Mutating a nanobody against Gar1

Gar1 is a protein of the H/ACA RNA-protein complex, which converts uridine to pseudouridine in RNA. The target here came from the archaeal class Thermoprotei.

Target sequence: MEINNSILLFHTPGTFVEPLGKVLHVSKSGRLIIKAYTKPPPVNTIVFDENLDEIGFVYDVMGPVSSPYISVQVEKSKIKLENLVGRVVFIKLKKFKRRRRTHGR

The binder was a nanobody, with this starting sequence: QVQLVESGGGLAQAGGSLRLSCAASGRTEIIAVTAWFRQPPGKEREFVAAGARVKGGTYYADSVKGRFTISRDNAKNTVYLQMNSLKPEDTAVYYCAAMSYVGTLEPSEFAYWGQGTQVTVSS

Computed backbone of the complex, before any changes:
């Protein structure tokens, strides 16, 4: 289902997002390494690209509290991972955040 | 902490054009939405245009659609409002505002505000 999201983006709370951080590189294991802009979300938080497509989830949180880094396990991306380097990725606004739970109990 | 400074206001004739700039400094990486609001003389502040950091994330008030265009230069941390086909009704103080998430476009959602720039459109 392809919806024009320009109107919905600002009027549909379920679409509200915040920037997580900028992709610095892709690790040898195929994870995105993110320099976080704010305090990191919990492990398993769902991550979206700039098109608001779900691409994966927060795998690990690393580094000092004042300068945290996040690894993201990619499950699906329409964009080649190397082309995400330098781009910003997103998570749902905290009261609407979704977490990966059904298969990782 | 984010600071916003508007520039580019002034006097224009009806039918003319102006371009406003909103330069951001400080922790600009946390900005998700930048918007323009305006306050006409004796009236409440009203929404003009917004641009989000996601693709297709622009939105315009009906009164400015087709005449105003919001754009962004990420290298300069600057958002522009190109105002064409100006009308006397566009006379107002124009404010740049920013918020750290993509949410509703109500003034109360915006944590950071510029000091404003006057736009005056004469007949």
């Amino acid at each position: 289902m392809e919806i024009n999201n320009s109107i919905l983006l600002f009027h549909t709370p379920g679409t509200f997002v915040e920037p997580l951080g900028k992709v610095l590189h892709v690790s040898k294991s195929g994870r995105l390494i993110i320099k976080a802009y704010t305090k990191p979300p919990p492990v398993n938080t769902i991550v979206f690209d700039e098109n608001l497509d779900e691409i994966g989830f927060v795998y690990d949180v690393m580094g000092p509290v004042s300068s945290p880094y996040i690894s993201v396990q990619v499950e699906k991306s329409k964009i080649k991972l190397e082309n995400l380097v330098g781009r910003v990725v997103f998570i749902k606004l905290k009261k609407f955040k979704r977490r990966r739970r059904t298969h990782g109990r | 902490q984010v600071q916003l400074v508007e520039s580019g206001g002034g006097l224009a004739q009806a039918g003319g054009s102006l371009r406003l700039s909103c330069a951001a400094s400080g922790r600009t990486e946390i900005i998700a939405v930048t918007a323009w609001f305006r306050q006409p003389p004796g009236k409440e502040r009203e929404f003009v245009a917004a641009g989000a950091r996601v693709k297709g994330g622009t939105y315009y008030a009906d009164s400015v659609k087709g005449r105003f265009t919001i754009s962004r230069d990420n290298a300069k941390n600057t958002v522009y409002l190109q105002m064409n086909s100006l009308k006397p009704e566009d006379t107002a103080v124009y404010y740049c505002a920013a918020m750290s998430y993509v949410g509703t476009l109500e003034p109360s959602e915006f944590a950071y505000w510029g000091q404003g720039t006057q736009v005056t459109v004469s007949s």

Residues are numbered sequentially along each chain, without an antibody numbering scheme. All structures and outcomes were computed, and none was confirmed by experiment.

The site included a helical stretch near the target's N-terminus (Ile7, Leu9, Phe10, His11), strand residues Val17, Glu18, Pro19 and Phe90, and loop residues Phe16, Tyr37, Glu50, Leu52 and Leu93. The nanobody approached it with all three binding loops, CDR1, CDR2 and CDR3. In each round a script mutated the parent, meaning the best design so far, and the variant was compared with that parent.

Round 1 tried K55R in CDR2, where Lys55 formed a backbone-to-backbone hydrogen bond with the target's Glu50. Given this mutation, the binder was predicted to bind no differently, and the parent stayed. Arg55 preserved the bond and added contact with target Asn51. A bond between backbones needs no particular side chain, which may explain why either positive residue served.

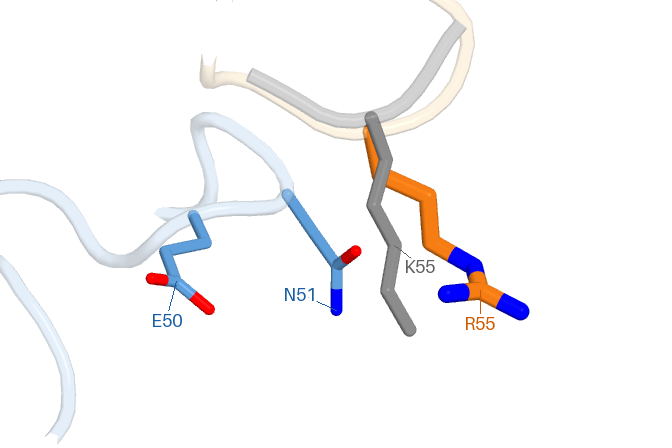
K55R beside target Glu50 and Asn51, with the old side chain in gray, the new one in orange and target residues in blue. Each close-up shows one of several predicted models, with close polar atoms joined by dashes; the text follows the consensus of the predictions, so the two can differ.

Round 2 made S100N in CDR3, at a serine that only grazed the target's Glu18 and Pro19. The predicted verdict was neutral, so the mutation was not kept. Asn100 was just as peripheral, although the binder's Tyr59 picked up target Ser6. Exchanging small polar residues at the margin apparently mattered little.

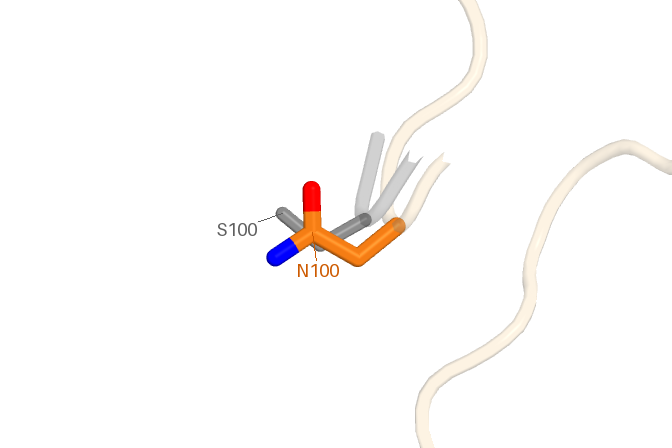
S100N, with no target residue near enough to be drawn.

Round 3 introduced R53T in CDR2, replacing an arginine that lay against the target's Phe90. The mutation weakened predicted binding and was dropped. Thr53 only brushed target Glu50 and Phe90, the binder shifted, and its Tyr59 lost target His11. Threonine probably offered the aromatic ring too little nonpolar surface to replace arginine's hydrocarbon stem.

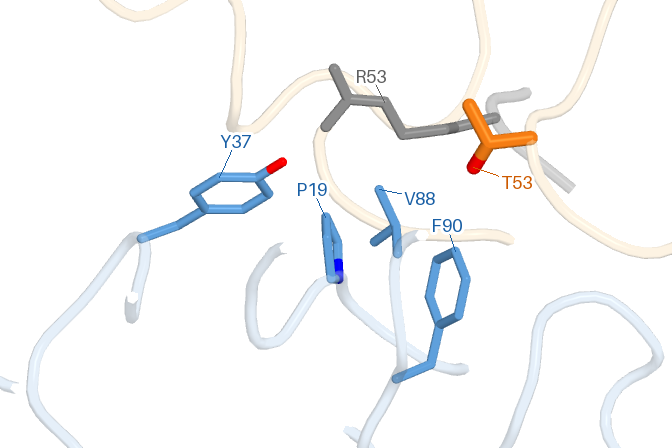
R53T with target Pro19, Tyr37, Val88 and Phe90.

Round 4 combined R53L+V102F. Arg53 rested on the target's Phe90, while Val102 in CDR3 nestled against target Leu9, Phe10 and Val17 and shared a backbone hydrogen bond with Val17. With both mutations, the binder was expected to bind far worse, and the parent stood. The variant could not be placed reliably on the target. A phenyl ring may have overfilled the valine's space, but neither mutation was tested alone.

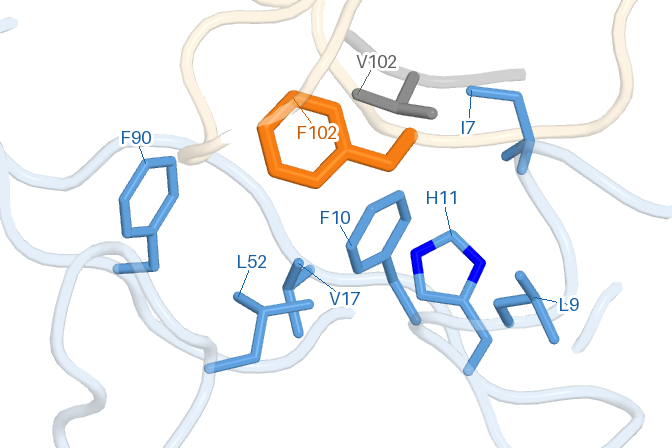
V102F among target residues including Leu9, Phe10 and Val17.

Round 5 tried T104P in CDR3, where Thr104 touched the target's Phe16. The change was computed to be stabilizing for binding, and the variant became the parent. Pro104 contacted both Phe16 and Phe96 of the target, while the binder's Tyr101 gained contact with Phe96 and a hydrogen bond to target Lys95. Proline's nonpolar ring suits aromatic neighbors, and its restricted backbone may also have steadied the loop.

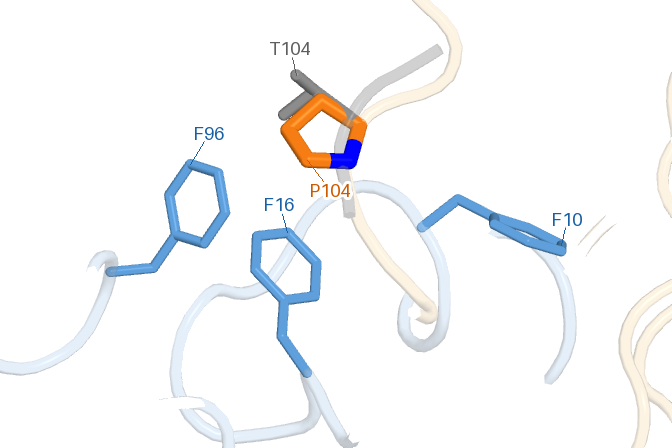
T104P with target Phe10, Phe16 and Phe96.

Round 6 paired G56H+Y59L in CDR2. The backbone of Gly56 was hydrogen-bonded to the target's Ser6, and Tyr59 lay across target Ile7, Phe10 and His11. Together the mutations strengthened predicted binding, and both were carried forward. His56 made no consistent contact, and Leu59 kept Ile7 and Phe10 but gave up His11. Nearby, the binder's Arg53, Val54 and Lys55 gained target Val88, Glu50 and Leu52, respectively. The loop seemed to settle more closely, though the credit could not be divided between the mutations.

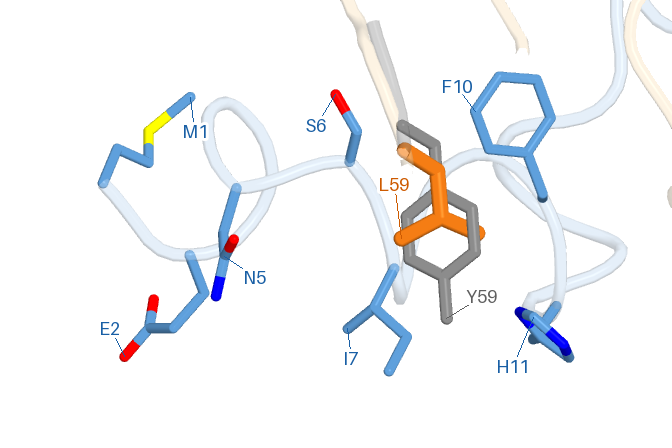
Y59L beside target residues including Ile7, Phe10 and His11.

Round 7 made A50W in CDR2, at an alanine in only faint contact with the target's Phe10. Carrying it, the binder was predicted to bind far worse, so the parent was retained. Trp50 did reach Phe10, but the binder's Ala52 and Val102 both lost that residue, and its Val54 traded target Leu9 for Val17. The bulky indole appeared to win its own contact by displacing its neighbors.

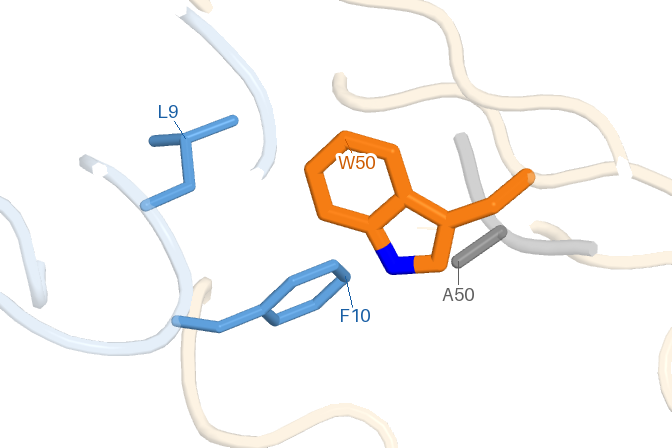
A50W with target Leu9 and Phe10.

Round 8 tested A52V in CDR2, where Ala52 already sat against the target's Phe10. The prediction classed it as destabilizing for binding, and it was discarded. Val52 still touched Phe10, and the binder's Lys55 gained target Leu9, so the contacts did not explain the decline. One possibility is that the space fitted a methyl group better than a branched side chain.

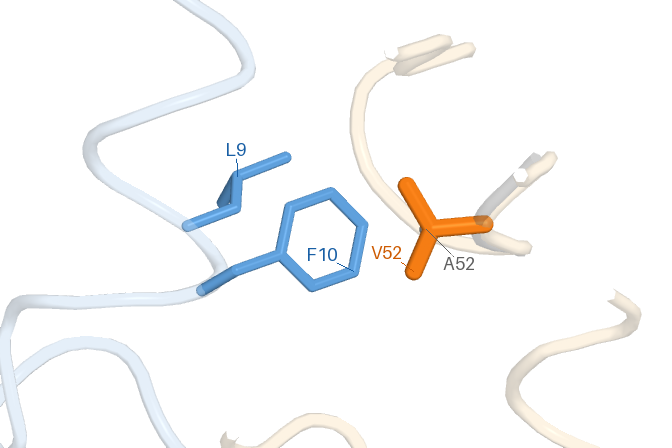
A52V with target Leu9 and Phe10.

Round 9 introduced I30W in CDR1, whose Ile30 lightly skimmed the target's Pro19 and Tyr37. The mutation greatly weakened modelled binding and was not kept. Trp30 leaned on Tyr37, but the binder's Arg27 lost its hydrogen bond to the Tyr37 backbone, and Arg53 lost target Val88. Making room for the large ring probably disturbed this edge of the interface.

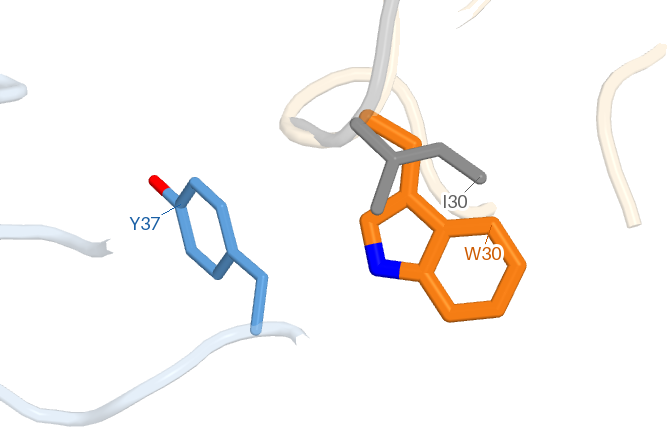
I30W next to target Tyr37.

Round 10 combined E29D+Y101D. Glu29 in CDR1 contacted the target's Tyr37, and Tyr101 in CDR3 contacted target Glu18, Leu93 and Lys95. This binder was expected to bind far worse, and the parent remained. No dependable arrangement of the complex emerged. Aspartate at 101 would remove an aromatic surface and put negative charge near Glu18, a plausible cause, although the shortening at 29 could also have contributed.

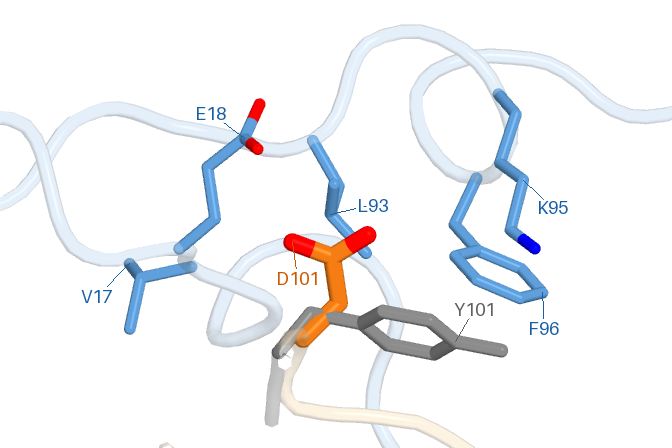
Y101D, laid onto the parent's pose, with target Val17, Glu18, Leu93, Lys95 and Phe96.

Round 11 tried L59P, replacing the leucine that met the target's Ile7 and Phe10. The computed verdict was destabilizing, and leucine stayed. Pro59 retained only Phe10. The binder's Val54 lost target Leu9, Lys55 lost target Leu52, and Thr58 lost a backbone hydrogen bond to target Ser6. Proline has a shorter reach and no backbone amide hydrogen, so it may have distorted this part of CDR2.

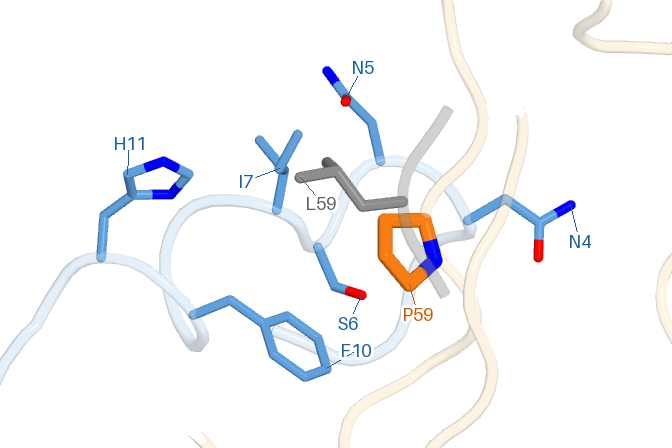
L59P near target residues including Ser6, Ile7 and Phe10.

Round 12 made V54W in CDR2, where Val54 was tucked among the target's Leu9, Glu50, Leu52 and Phe90. The mutation sharply weakened predicted binding and was dropped. The modelling found no convincing placement for the variant, suggesting that a hollow suited to valine could not accept tryptophan.

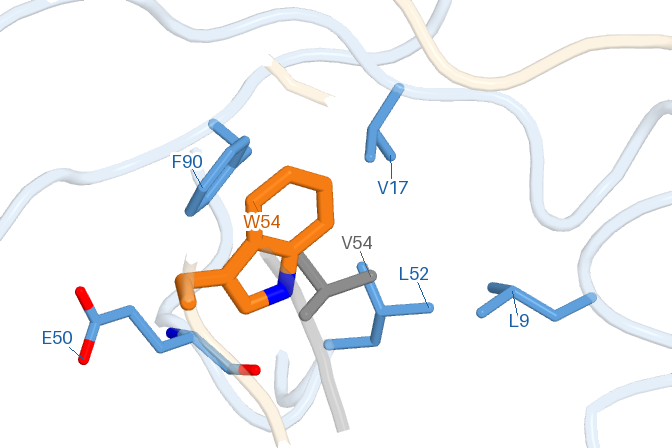
V54W, laid onto the parent's pose, with target Leu9, Val17, Glu50, Leu52 and Phe90.

Round 13 tested A50I, returning to the alanine that just grazed the target's Phe10. With isoleucine there, the binder was predicted to bind worse, and the parent was unchanged. Ile50 made fuller contact with Phe10 and nothing else was lost, so the contacts gave no clear cause. Taken with the larger penalty for tryptophan, the result suggested little spare room at position 50.

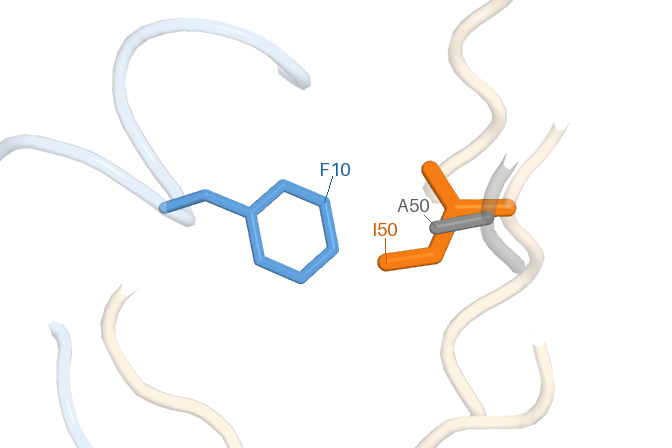
A50I next to target Phe10.

Round 14 introduced V54L at the valine surrounded by the target's Leu9, Glu50, Leu52 and Phe90. The change was predicted to destabilize binding and was set aside. Leu54 touched the same residues, and the binder's His56 gained a backbone hydrogen bond to target Ser6, but Lys55 lost target Leu52. Even one extra carbon, with different branching, may have nudged the loop out of its best fit.

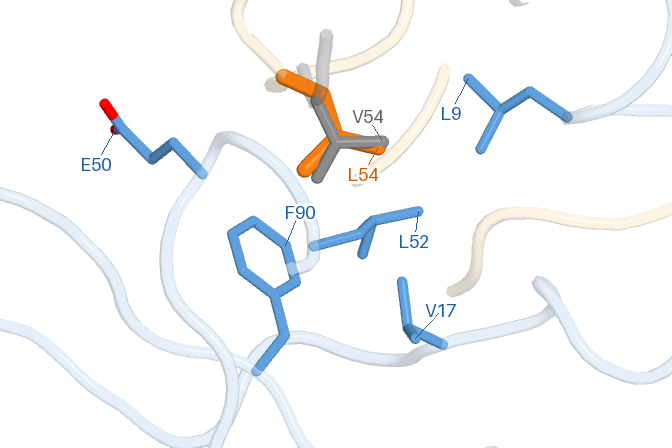
V54L with target Leu9, Val17, Glu50, Leu52 and Phe90.

Round 15 paired G57E+Y101R. Gly57 in CDR2 lay at the fringe of the target's Ser6, Leu9 and Phe10, and Tyr101 rested against target Glu18, Leu93 and Lys95. The pair greatly weakened computed binding, and neither was kept. Glu57 contacted target Asn5 and Leu9 and hydrogen-bonded to Ser6. Arg101 touched target Phe16 and formed a salt bridge with Glu18, but gave up Leu93 and Lys95. The binder's Arg53 also lost target Val88, and Leu59 lost target Ile7. The new polar bonds apparently did not repay the lost packing, though either mutation could have been responsible.

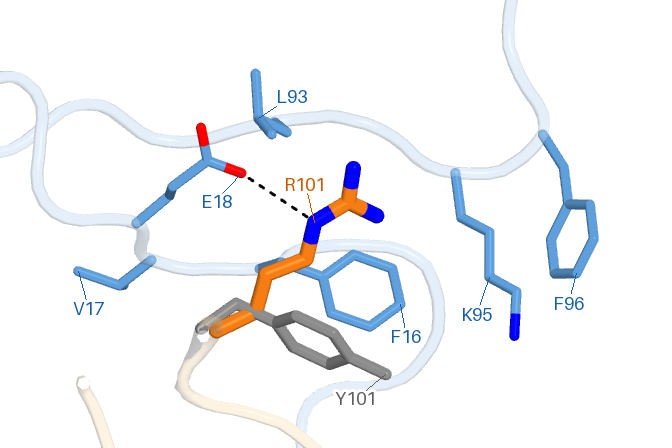
Y101R with target residues including Phe16, Glu18, Leu93 and Lys95.

Round 16 tried I30V, at the CDR1 isoleucine that brushed the target's Pro19 and Tyr37. Given valine, the binder was expected to bind about as well as before, so the parent stayed. Val30 touched the same residues just as lightly. This position seemed to tolerate a small trim much more readily than the bulk of tryptophan.

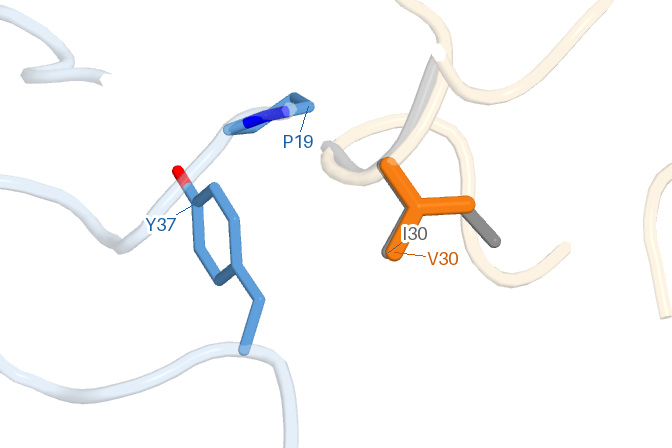
I30V with target Pro19 and Tyr37.

Round 17 made R53I, where Arg53 now contacted the target's Val88 and Phe90. The predicted verdict was stabilizing, and this variant became the parent. Ile53 kept Phe90 but not Val88, so extra contacts did not account for the gain. Isoleucine may have given the ring a firmer nonpolar partner than flexible, charged arginine or small, polar threonine. Leucine had been tried only alongside V102F, leaving its own effect unknown.

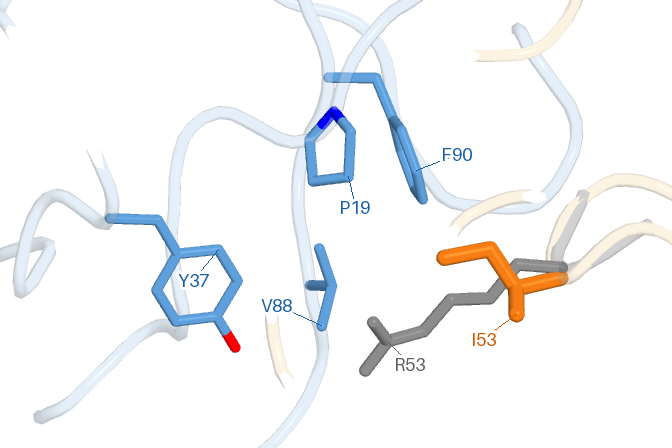
R53I with target Pro19, Tyr37, Val88 and Phe90.

Round 18 tested V54H, again at the valine enclosed by the target's Leu9, Glu50, Leu52 and Phe90. The mutation severely weakened predicted binding and was discarded. His54 kept those neighbors, and the binder's His56 gained a backbone hydrogen bond to target Ser6. However, Lys55 lost its backbone bond with target Glu50 and its contacts with Asn51 and Leu52. A larger, polar ring in this mostly hydrophobic hollow probably pushed the adjoining backbone away.

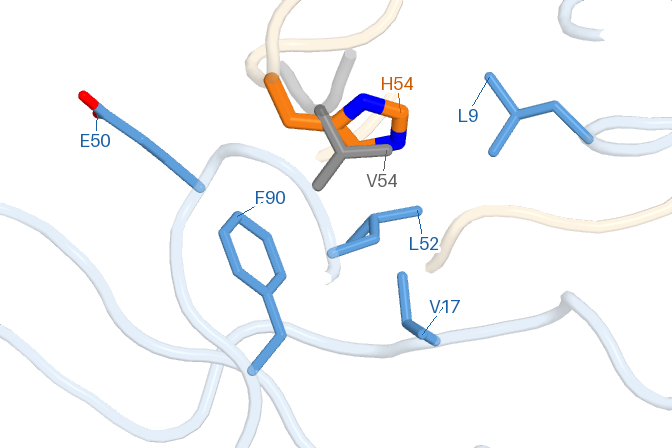
V54H with target Leu9, Val17, Glu50, Leu52 and Phe90.

Round 19 introduced G57R, at the glycine lying just beside the target's Ser6, Leu9 and Phe10. With it, the binder was expected to bind far worse, and the parent was retained. Arg57 contacted target Asn5, Ser6 and Leu9, while the binder's Leu59 lost target Ile7. That same loss had accompanied Glu57, suggesting that a long side chain of either charge crowded the target helix, or that the loop needed glycine's flexibility.

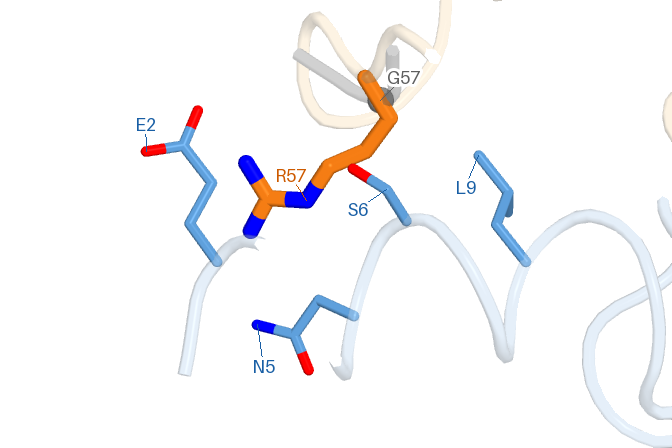
G57R with target Glu2, Asn5, Ser6 and Leu9.

The best design overall was the round 17 variant, carrying R53I+G56H+Y59L+T104P. Its interface was modelled with confidence, and its predicted binding was far better than that of the starting design.

Final sequence: QVQLVESGGGLAQAGGSLRLSCAASGRTEIIAVTAWFRQPPGKEREFVAAGAIVKHGTLYADSVKGRFTISRDNAKNTVYLQMNSLKPEDTAVYYCAAMSYVGPLEPSEFAYWGQGTQVTVSS

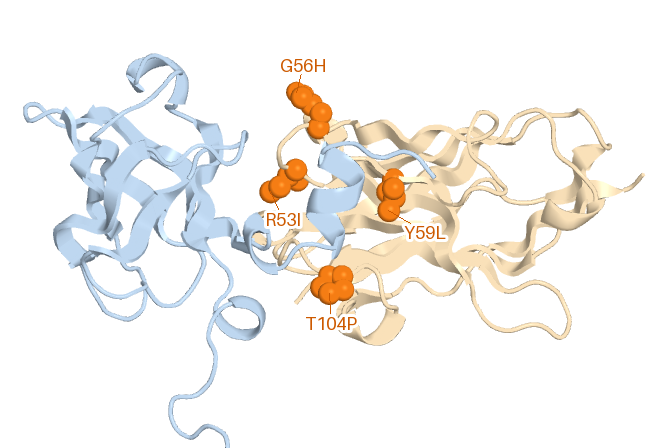
The final complex, with the target in pale blue, the binder in pale orange and the side chains that differ from the start as orange spheres.

Taken together, the predictions favored closely fitting nonpolar side chains. The target's Phe10 was a hub, surrounded by the binder's Val33, Ala52, Leu59, Val102 and Leu105. On the binder, position 54 did best with compact valine against target Leu9, Leu52 and Phe90, position 53 with isoleucine against Phe90, and position 104 with proline against Phe16 and Phe96. Leucine at 59 was favored together with histidine at 56. Val102 and aromatic Tyr101 looked worth keeping, although they were only ever replaced in paired mutations.

Polar contacts framed this core in the final model. The binder's Lys55 and Val102 paired backbone to backbone with target Glu50 and Val17, Thr58 bonded to target Ser6, and Arg27 bonded to the backbone of target Tyr37. The binder's Tyr101 and Glu109 both engaged target Lys95, by a hydrogen bond and a salt bridge. Conservative swaps at binder positions 30, 55 and 100 made little predicted difference.

The predictions argued against enlarging the binder's Ala50, Ala52, Val54 or Gly57, and against tryptophan at 30, threonine at 53 and proline at 59. On this target they favored side chains that fitted the available space and left their neighbors' contacts intact.